The target was a PF04314 family protein from Leptospira: MFVFCHKTNPNPSLWTFPVPDVAKTTAVYGMIQNPFGKEVSIVSLESNQYKTVELHTMEIDKEGIKRMRKIDFPVLLQPNELIHLERGGTHLMLLDKQNRNEKLIITIQYSNGKIEKQEVEKKSL

The starting antibody Fv, numbered sequentially along its heavy (H:) and light (L:) chains, was: VH: QVQLVQSGAEVKKPGASVKVSCKASGYTFTSNTMNWVRQATGQGLEWMGWINLKAGVSGYAQKFQGRVTMTRNTSISTAYMELSSLRSEDTAVYYCARIDLSLPISTLFYWGQGTTVTVSS VL: QSVLTQPPSVSAAPGQKVTISCSGSSSNIGDNAVSWYQQLPGTAPKLLIYDNNKRPSGIPDRFSGSKSGTSATLGITGLQTGDEADYYCGTQTDDDNQPNVFGGGTKLTVL

Computed backbone of the complex, before any changes:
Amino acid sequence: MFVFCHKTNPNPSLWTFPVPDVAKTTAVYGMIQNPFGKEVSIVSLESNQYKTVELHTMEIDKEGIKRMRKIDFPVLLQPNELIHLERGGTHLMLLDKQNRNEKLIITIQYSNGKIEKQEVEKKSL
Amino acid sequence: QVQLVQSGAEVKKPGASVKVSCKASGYTFTSNTMNWVRQATGQGLEWMGWINLKAGVSGYAQKFQGRVTMTRNTSISTAYMELSSLRSEDTAVYYCARIDLSLPISTLFYWGQGTTVTVSS
Amino acid sequence: QSVLTQPPSVSAAPGQKVTISCSGSSSNIGDNAVSWYQQLPGTAPKLLIYDNNKRPSGIPDRFSGSKSGTSATLGITGLQTGDEADYYCGTQTDDDNQPNVFGGGTKLTVL
Repeated sequence: MFVFCHKTNPNPSLWTFPVPDVAKTTAVYGMIQNPFGKEVSIVSLESNQYKTVELHTMEIDKEGIKRMRKIDFPVLLQPNELIHLERGGTHLMLLDKQNRNEKLIITIQYSNGKIEKQEVEKKSL
Repeated sequence: QVQLVQSGAEVKKPGASVKVSCKASGYTFTSNTMNWVRQATGQGLEWMGWINLKAGVSGYAQKFQGRVTMTRNTSISTAYMELSSLRSEDTAVYYCARIDLSLPISTLFYWGQGTTVTVSS
Repeated sequence: QSVLTQPPSVSAAPGQKVTISCSGSSSNIGDNAVSWYQQLPGTAPKLLIYDNNKRPSGIPDRFSGSKSGTSATLGITGLQTGDEADYYCGTQTDDDNQPNVFGGGTKLTVL
């Protein structure tokens, strides 16, 4: 039984590019900040429009090739630490779209029992 | 539509354990985090803890540490709350509850019907 | 010290207005959004108000909420006999050992 509004950081929202209506996946960029003055972990990310939200990063393998790698939860964050989500870098992958007609919202579950919600803006070029 | 359906009433002796189940069905856009709240007869609501059904990670209110275990079976969309070393003051209605993913803030929107647990000698 | 204090009971006649207070501290209501729940006799709690003053779909506008400092208020106008219920405020706290708390509840009687 939670009421949760912990946007003490005034910032910036998550965003995505428009995708075709038939697309089953999309990527989300921006940043996620630990909003607490203490160490916490992200236990899960969820979406109101996609069945699965994953955190992916880019790593360079032994052959010098950039590869995407899924980051497993929990993800430990230091006080006020930021995860920068960028094209060609770390980002959210949203998988298995359900045909919903609502604003896209990401829900973040933290290890301290707190939950944060962020609306994802759709950007155009 | 979302439904949370809980197991039936239980009568237990002091010192026993009880395991309450909560099966989710219907609409898929509730959070994978299940909360448990209890209410003793004629008293208010008391938050017990949470479990994330996908990750299996849980957290408990300090009062219940060491006596409560929350588990899940993802294949049947069911969460469990087990409370051990029961005492008469554990007599209560036990609720499962979840947030809605489309509301802009987190609050418990979906509630099970409640499971009455009576602890008596 | 995360205790949310509500009056144990309030009453008023049909058609009248009541308010139900919820008092806390800077570490709970002061820092966090408040929700209100209605519990009709023999039923599970139902969300009435979230984010201090917002209503979910299906909740009539005669239910209202507000927050000022470390206190919150639920307002109910045009009282009906069907409003007879227990009402709880809820919020988060800064205490990881008790991150979620409820008020003790207020019994509303419509006379």

All structures and outcomes below were computed, and none rests on a measurement.

## Trial 1: H:S31→N and L:A33→I

The binder bearing H:S31→N and L:A33→I was predicted to stick to the target far worse than the starting design, which remained the running best. H:S31, in CDR-H1, had hydrogen-bonded to target E46, while L:A33, in CDR-L1, had no steady partner. The variant could not be placed reliably, so its contacts offered no explanation.

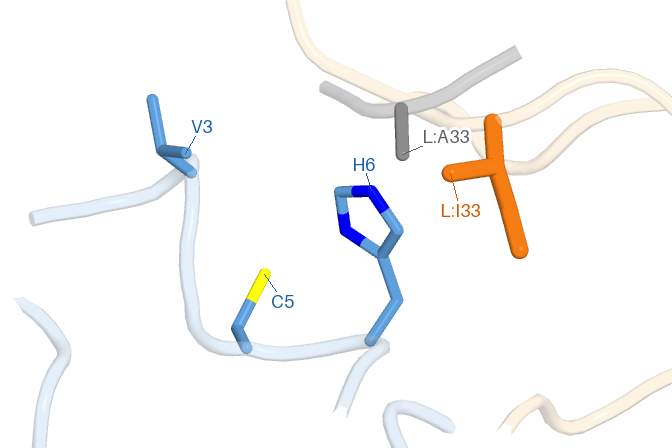
L:A33→I is shown with the old side chain in gray, the new one in orange, and target V3, C5 and H6 in blue. Throughout, dashed lines are the polar contacts of just the one model drawn; the description keeps to bonds found in a majority of the models.

## Trial 2: H:N52→G

H:N52→G was a large loss for predicted binding. This CDR-H2 asparagine had rested against target V43 and hydrogen-bonded to S44. Glycine removes the side chain and loosens the backbone; either might have mattered, but the variant's placement was too uncertain to tell.

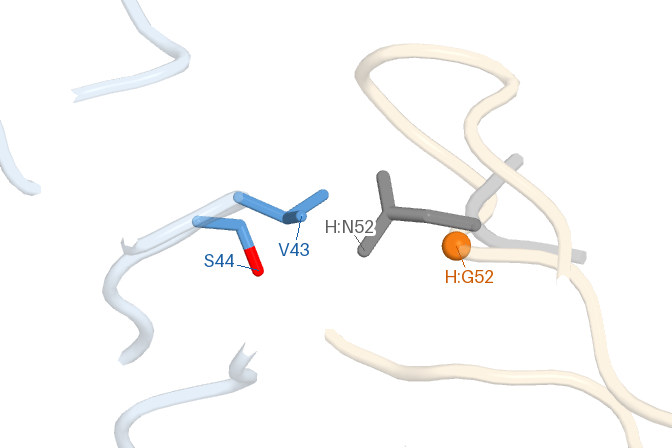
H:N52→G is shown with target V43 and S44, the variant laid onto the earlier design's pose.

## Trial 3: H:L103→F and L:D31→Y

The variant with H:L103→F and L:D31→Y, set against the running best, was modelled as a weaker binder. Position H:103, in CDR-H3, kept its backbone hydrogen bond to target K117, and L:31, in CDR-L1, had no lasting contact before or after. Neither aromatic ring found a steady partner, but the contacts left the decline unexplained.

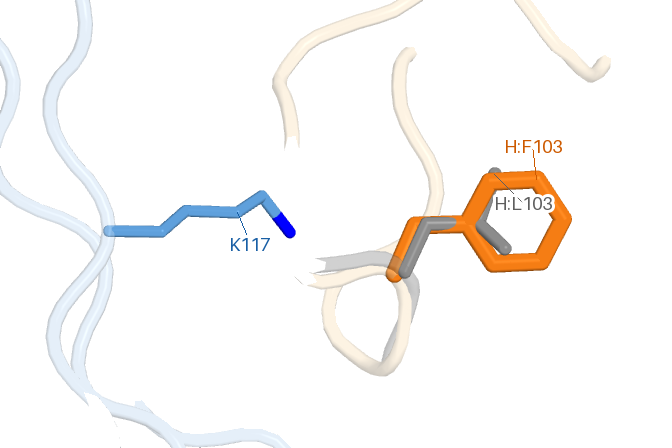
H:L103→F is shown beside target K117.

## Trial 4: L:Q92→L

The takeaway for L:Q92→L was that predicted binding deteriorated sharply. The CDR-L3 glutamine had lain against target K114; with leucine, no dependable arrangement of the complex emerged. Leucine has similar bulk but lacks the amide, suggesting that polarity mattered here.

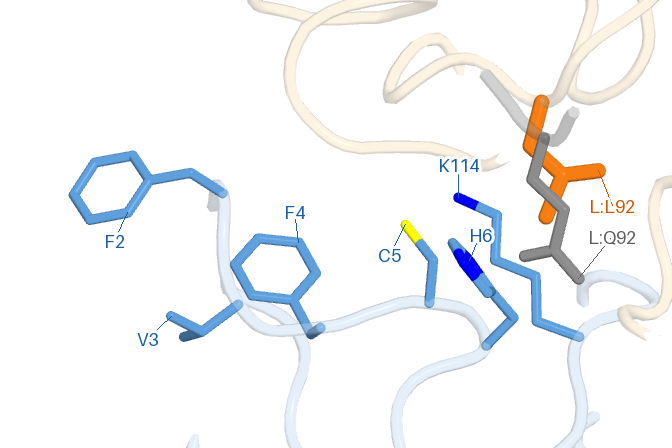
L:Q92→L is shown with target K114 and the stretch from F2 to H6.

## Trial 5: H:I105→G

H:I105→G was expected to leave the binder better able to bind, and the variant became the running best. The CDR-H3 isoleucine had only grazed target F4 and K117, whereas glycine made a backbone hydrogen bond to K117.

The binder also shifted, perhaps freed by the missing bulk. In CDR-L3, L:Q92 gained a hydrogen bond to the backbone of target I115, L:D94 formed a salt bridge with K114, and L:P99 settled against G113. H:F29 left target Q98, and H:L101 lost its backbone bond to K117.

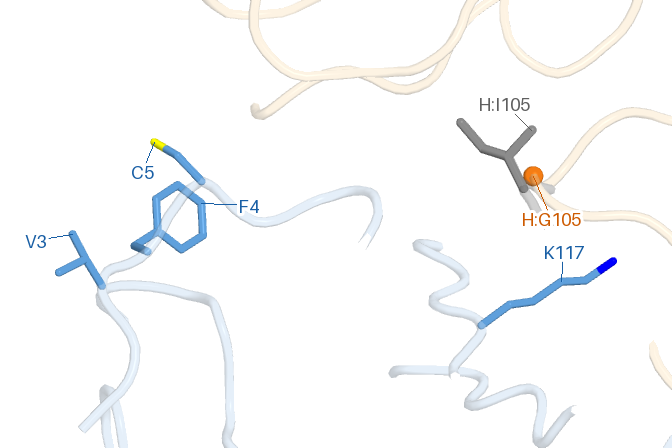
H:I105→G is shown with target V3, F4, C5 and K117.

## Trial 6: H:T33→N and L:T93→D

The binder bearing H:T33→N and L:T93→D was predicted to hold the target far worse than the running best. In CDR-H1, asparagine preserved the hydrogen bond to target Q109 and added a backbone bond. In CDR-L3, aspartate lost threonine's backbone bond to target K114 and scarcely reached it.

H:K54 gained a salt bridge to target E46 and L:D94 a backbone bond to K114, but H:N32 lost its backbone bond to E46, and H:W50 came away from V43 and Q109. Neither change could be blamed alone.

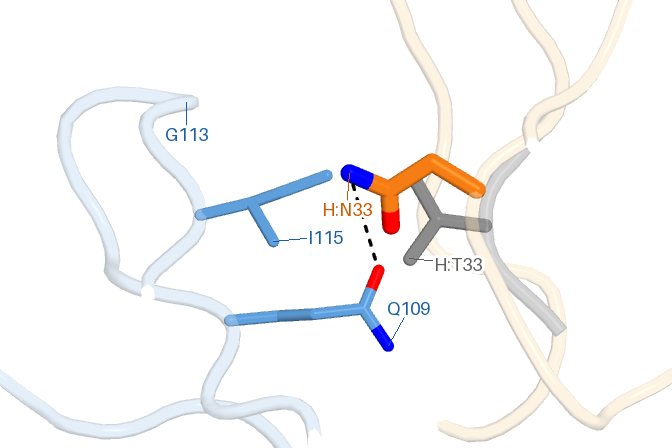
H:T33→N is shown with target Q109, G113 and I115.

## Trial 7: L:D94→N

L:D94→N was roughly neutral for computed binding and was not kept. In CDR-L3, the salt bridge to target K114 became a hydrogen bond, while elsewhere H:F29 regained target Q98. An uncharged polar partner apparently sufficed for this lysine.

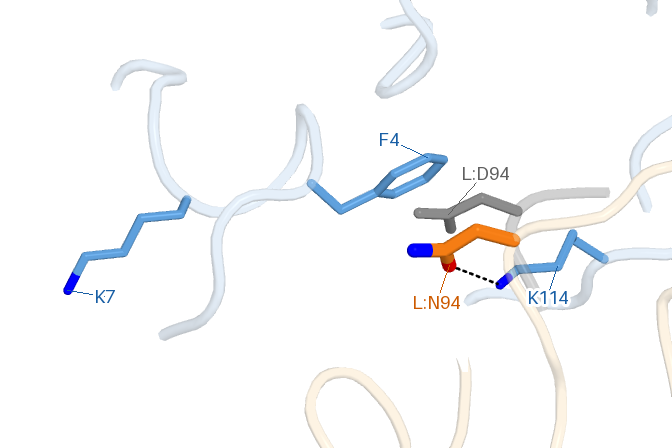
L:D94→N is shown with target F4, K7 and K114.

## Trial 8: L:D96→E

The L:D96→E variant was modelled as about equivalent to the running best and was set aside. The CDR-L3 aspartate had formed a salt bridge with target K38; the longer glutamate merely brushed K38 and N112. Either the bridge contributed little, or renewed packing of H:F29 against target Q98 may have compensated.

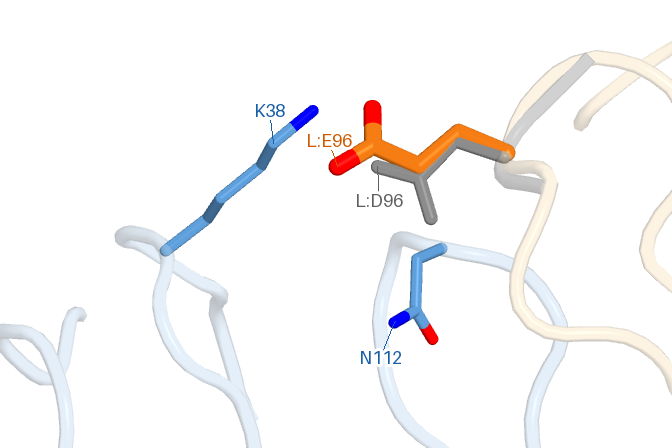
L:D96→E is shown with target K38 and N112.

## Trial 9: H:F29→H and H:P104→T

With H:F29→H and H:P104→T, predicted binding improved, and both were carried forward. In CDR-H1, phenylalanine had leaned on target N99, whereas histidine only skimmed N48. In CDR-H3, proline had lightly touched target K117, and threonine did likewise with I105 and K117.

H:W50 lost its packing against target V43, H:N52 its hydrogen bond to S44, and H:G105 its backbone bond to K117. These contacts did not explain the gain, and neither change was tested alone.

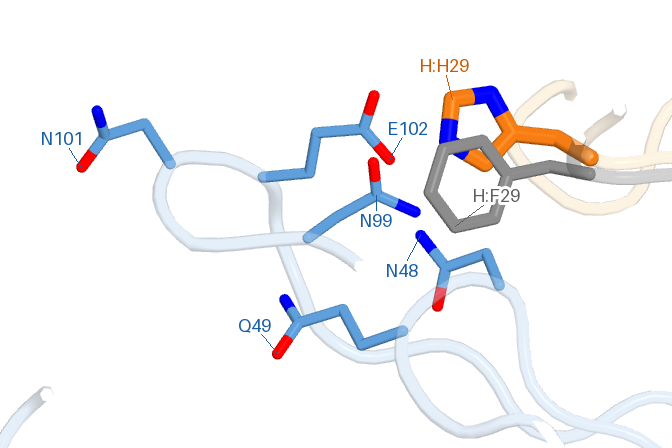
H:F29→H is shown with target N48, Q49, N99, N101 and E102.

## Trial 10: H:S31→N

H:S31→N was expected to leave the binder about as able to bind, and was not retained. Serine's hydrogen bond to target E46 gave way to glancing contacts with E46, Q109 and I115, while H:T33 packed against Q109 and H:N52 recovered its bond to S44. This cast suspicion on L:A33→I in trial 1, although the surrounding design had since changed.

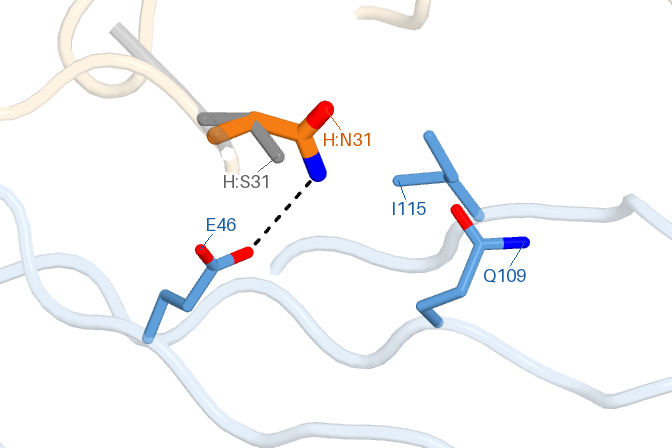
H:S31→N is shown with target E46, Q109 and I115.

## Trial 11: H:S31→K

The binder bearing H:S31→K was predicted to stick about as well as the running best, which stayed unchanged. Despite its complementary charge, lysine lost serine's bond to target E46 and found no steady partner. H:N32 traded a hydrogen bond to E46 for packing, and H:T33 and H:N52 gained the same contacts as in trial 10. Serine's bond again seemed dispensable.

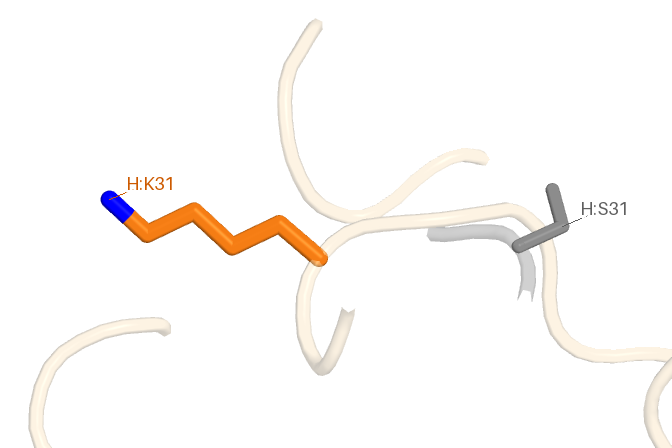
H:S31→K is shown with the old binder laid onto the new pose and no target residue close enough to draw.

## Trial 12: H:T33→I

H:T33→I was a gain for predicted binding and entered the running best. Threonine had hydrogen-bonded to target Q109; isoleucine packed against both Q109 and I115. Nearby in CDR-H1, H:H29 now hydrogen-bonded to the backbone of target S47 and Y50 and rested on K51, although H:L101 lost T107. A larger nonpolar surface probably suited these strand residues, and the new contacts of H:H29 may also have helped.

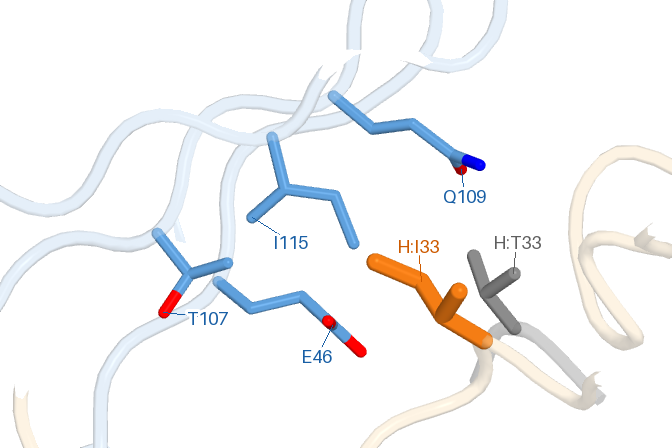
H:T33→I is shown with target E46, T107, Q109 and I115.

## Trial 13: H:I33→Y

The H:I33→Y variant, set against the running best, was computed to be a roughly equivalent binder, so isoleucine stayed. Tyrosine still covered target Q109 and I115, and also packed against G113 and hydrogen-bonded to its backbone. L:Q92 bonded to that backbone too, and H:S106 met target I115. The additions brought no clear benefit, suggesting that the packing shared by both residues mattered most.

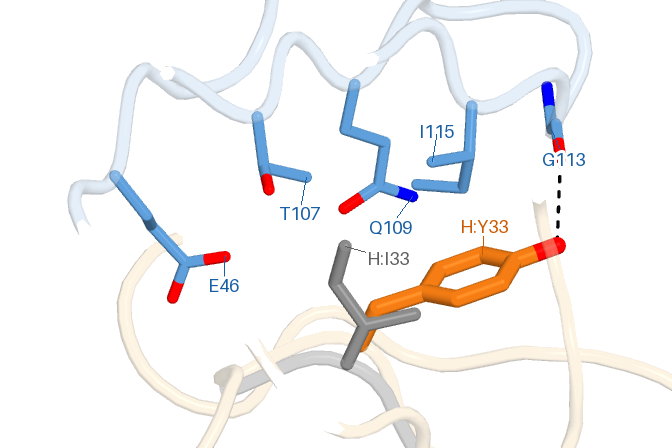
H:I33→Y is shown with target E46, T107, Q109, G113 and I115.

## Trial 14: H:S102→Y and L:Q92→L

The takeaway for H:S102→Y with L:Q92→L was that predicted binding deteriorated. In CDR-H3, tyrosine replaced serine's hydrogen bond to target N48 with packing against N48, N101 and K103. In CDR-L3, leucine stayed against target K114 but lost glutamine's bond to the I115 backbone, and L:P99 left G113. The lost hydrogen bonds were a plausible cause, consistent with trial 4, though the two changes were not separated here.

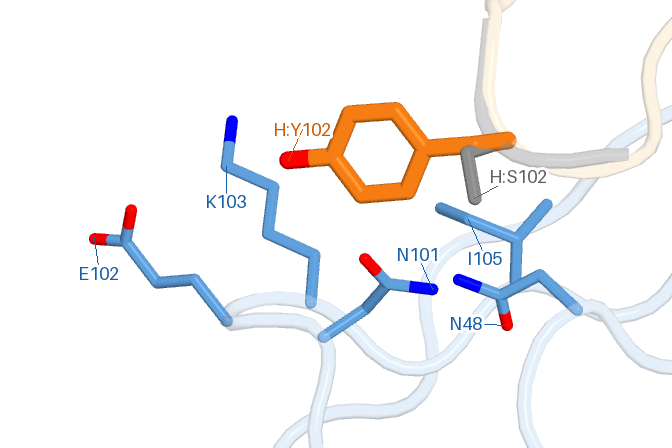
H:S102→Y is shown with target N48, N101, E102, K103 and I105.

## The final design and the target's preferences

The overall best came from trial 12 and was predicted to bind far better than the start. It carried H:F29→H, H:T33→I, H:P104→T and H:I105→G: VH: QVQLVQSGAEVKKPGASVKVSCKASGYTHTSNIMNWVRQATGQGLEWMGWINLKAGVSGYAQKFQGRVTMTRNTSISTAYMELSSLRSEDTAVYYCARIDLSLTGSTLFYWGQGTTVTVSS VL: QSVLTQPPSVSAAPGQKVTISCSGSSSNIGDNAVSWYQQLPGTAPKLLIYDNNKRPSGIPDRFSGSKSGTSATLGITGLQTGDEADYYCGTQTDDDNQPNVFGGGTKLTVL

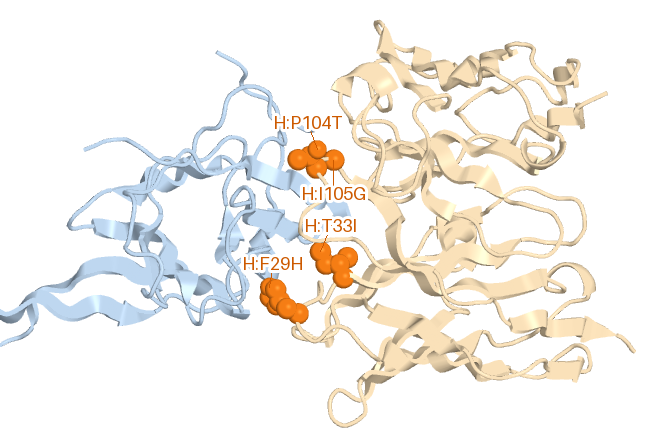
The final complex is shown with the target in pale blue, the binder in pale orange, and side chains differing from the start as orange spheres.

The predictions favored packing against the target's strands, supported by hydrogen bonds. H:33 did best with isoleucine or tyrosine spanning target Q109 and I115, alongside H:W50 on Q109 and G113, H:V57 on V43, and H:I99 on I115. H:N32 hydrogen-bonded to target E46, while backbone bonds tied H:D100 and H:L103 to K117, and L:T93 to K114. Most of these supporting positions were never varied.

The predictions also favored glycine at H:105, histidine at H:29 together with threonine at H:104, and amides at H:52 and L:92, which reached target S44 and Q109, and the I115 backbone, respectively. H:31, L:94 and L:96 tolerated the polar replacements tried singly. The predictions argued against glycine at H:52 and leucine at L:92 and, less certainly because these came in paired changes, against aromatics at H:102, H:103 and L:31, asparagine at H:33, isoleucine at L:33 and aspartate at L:93.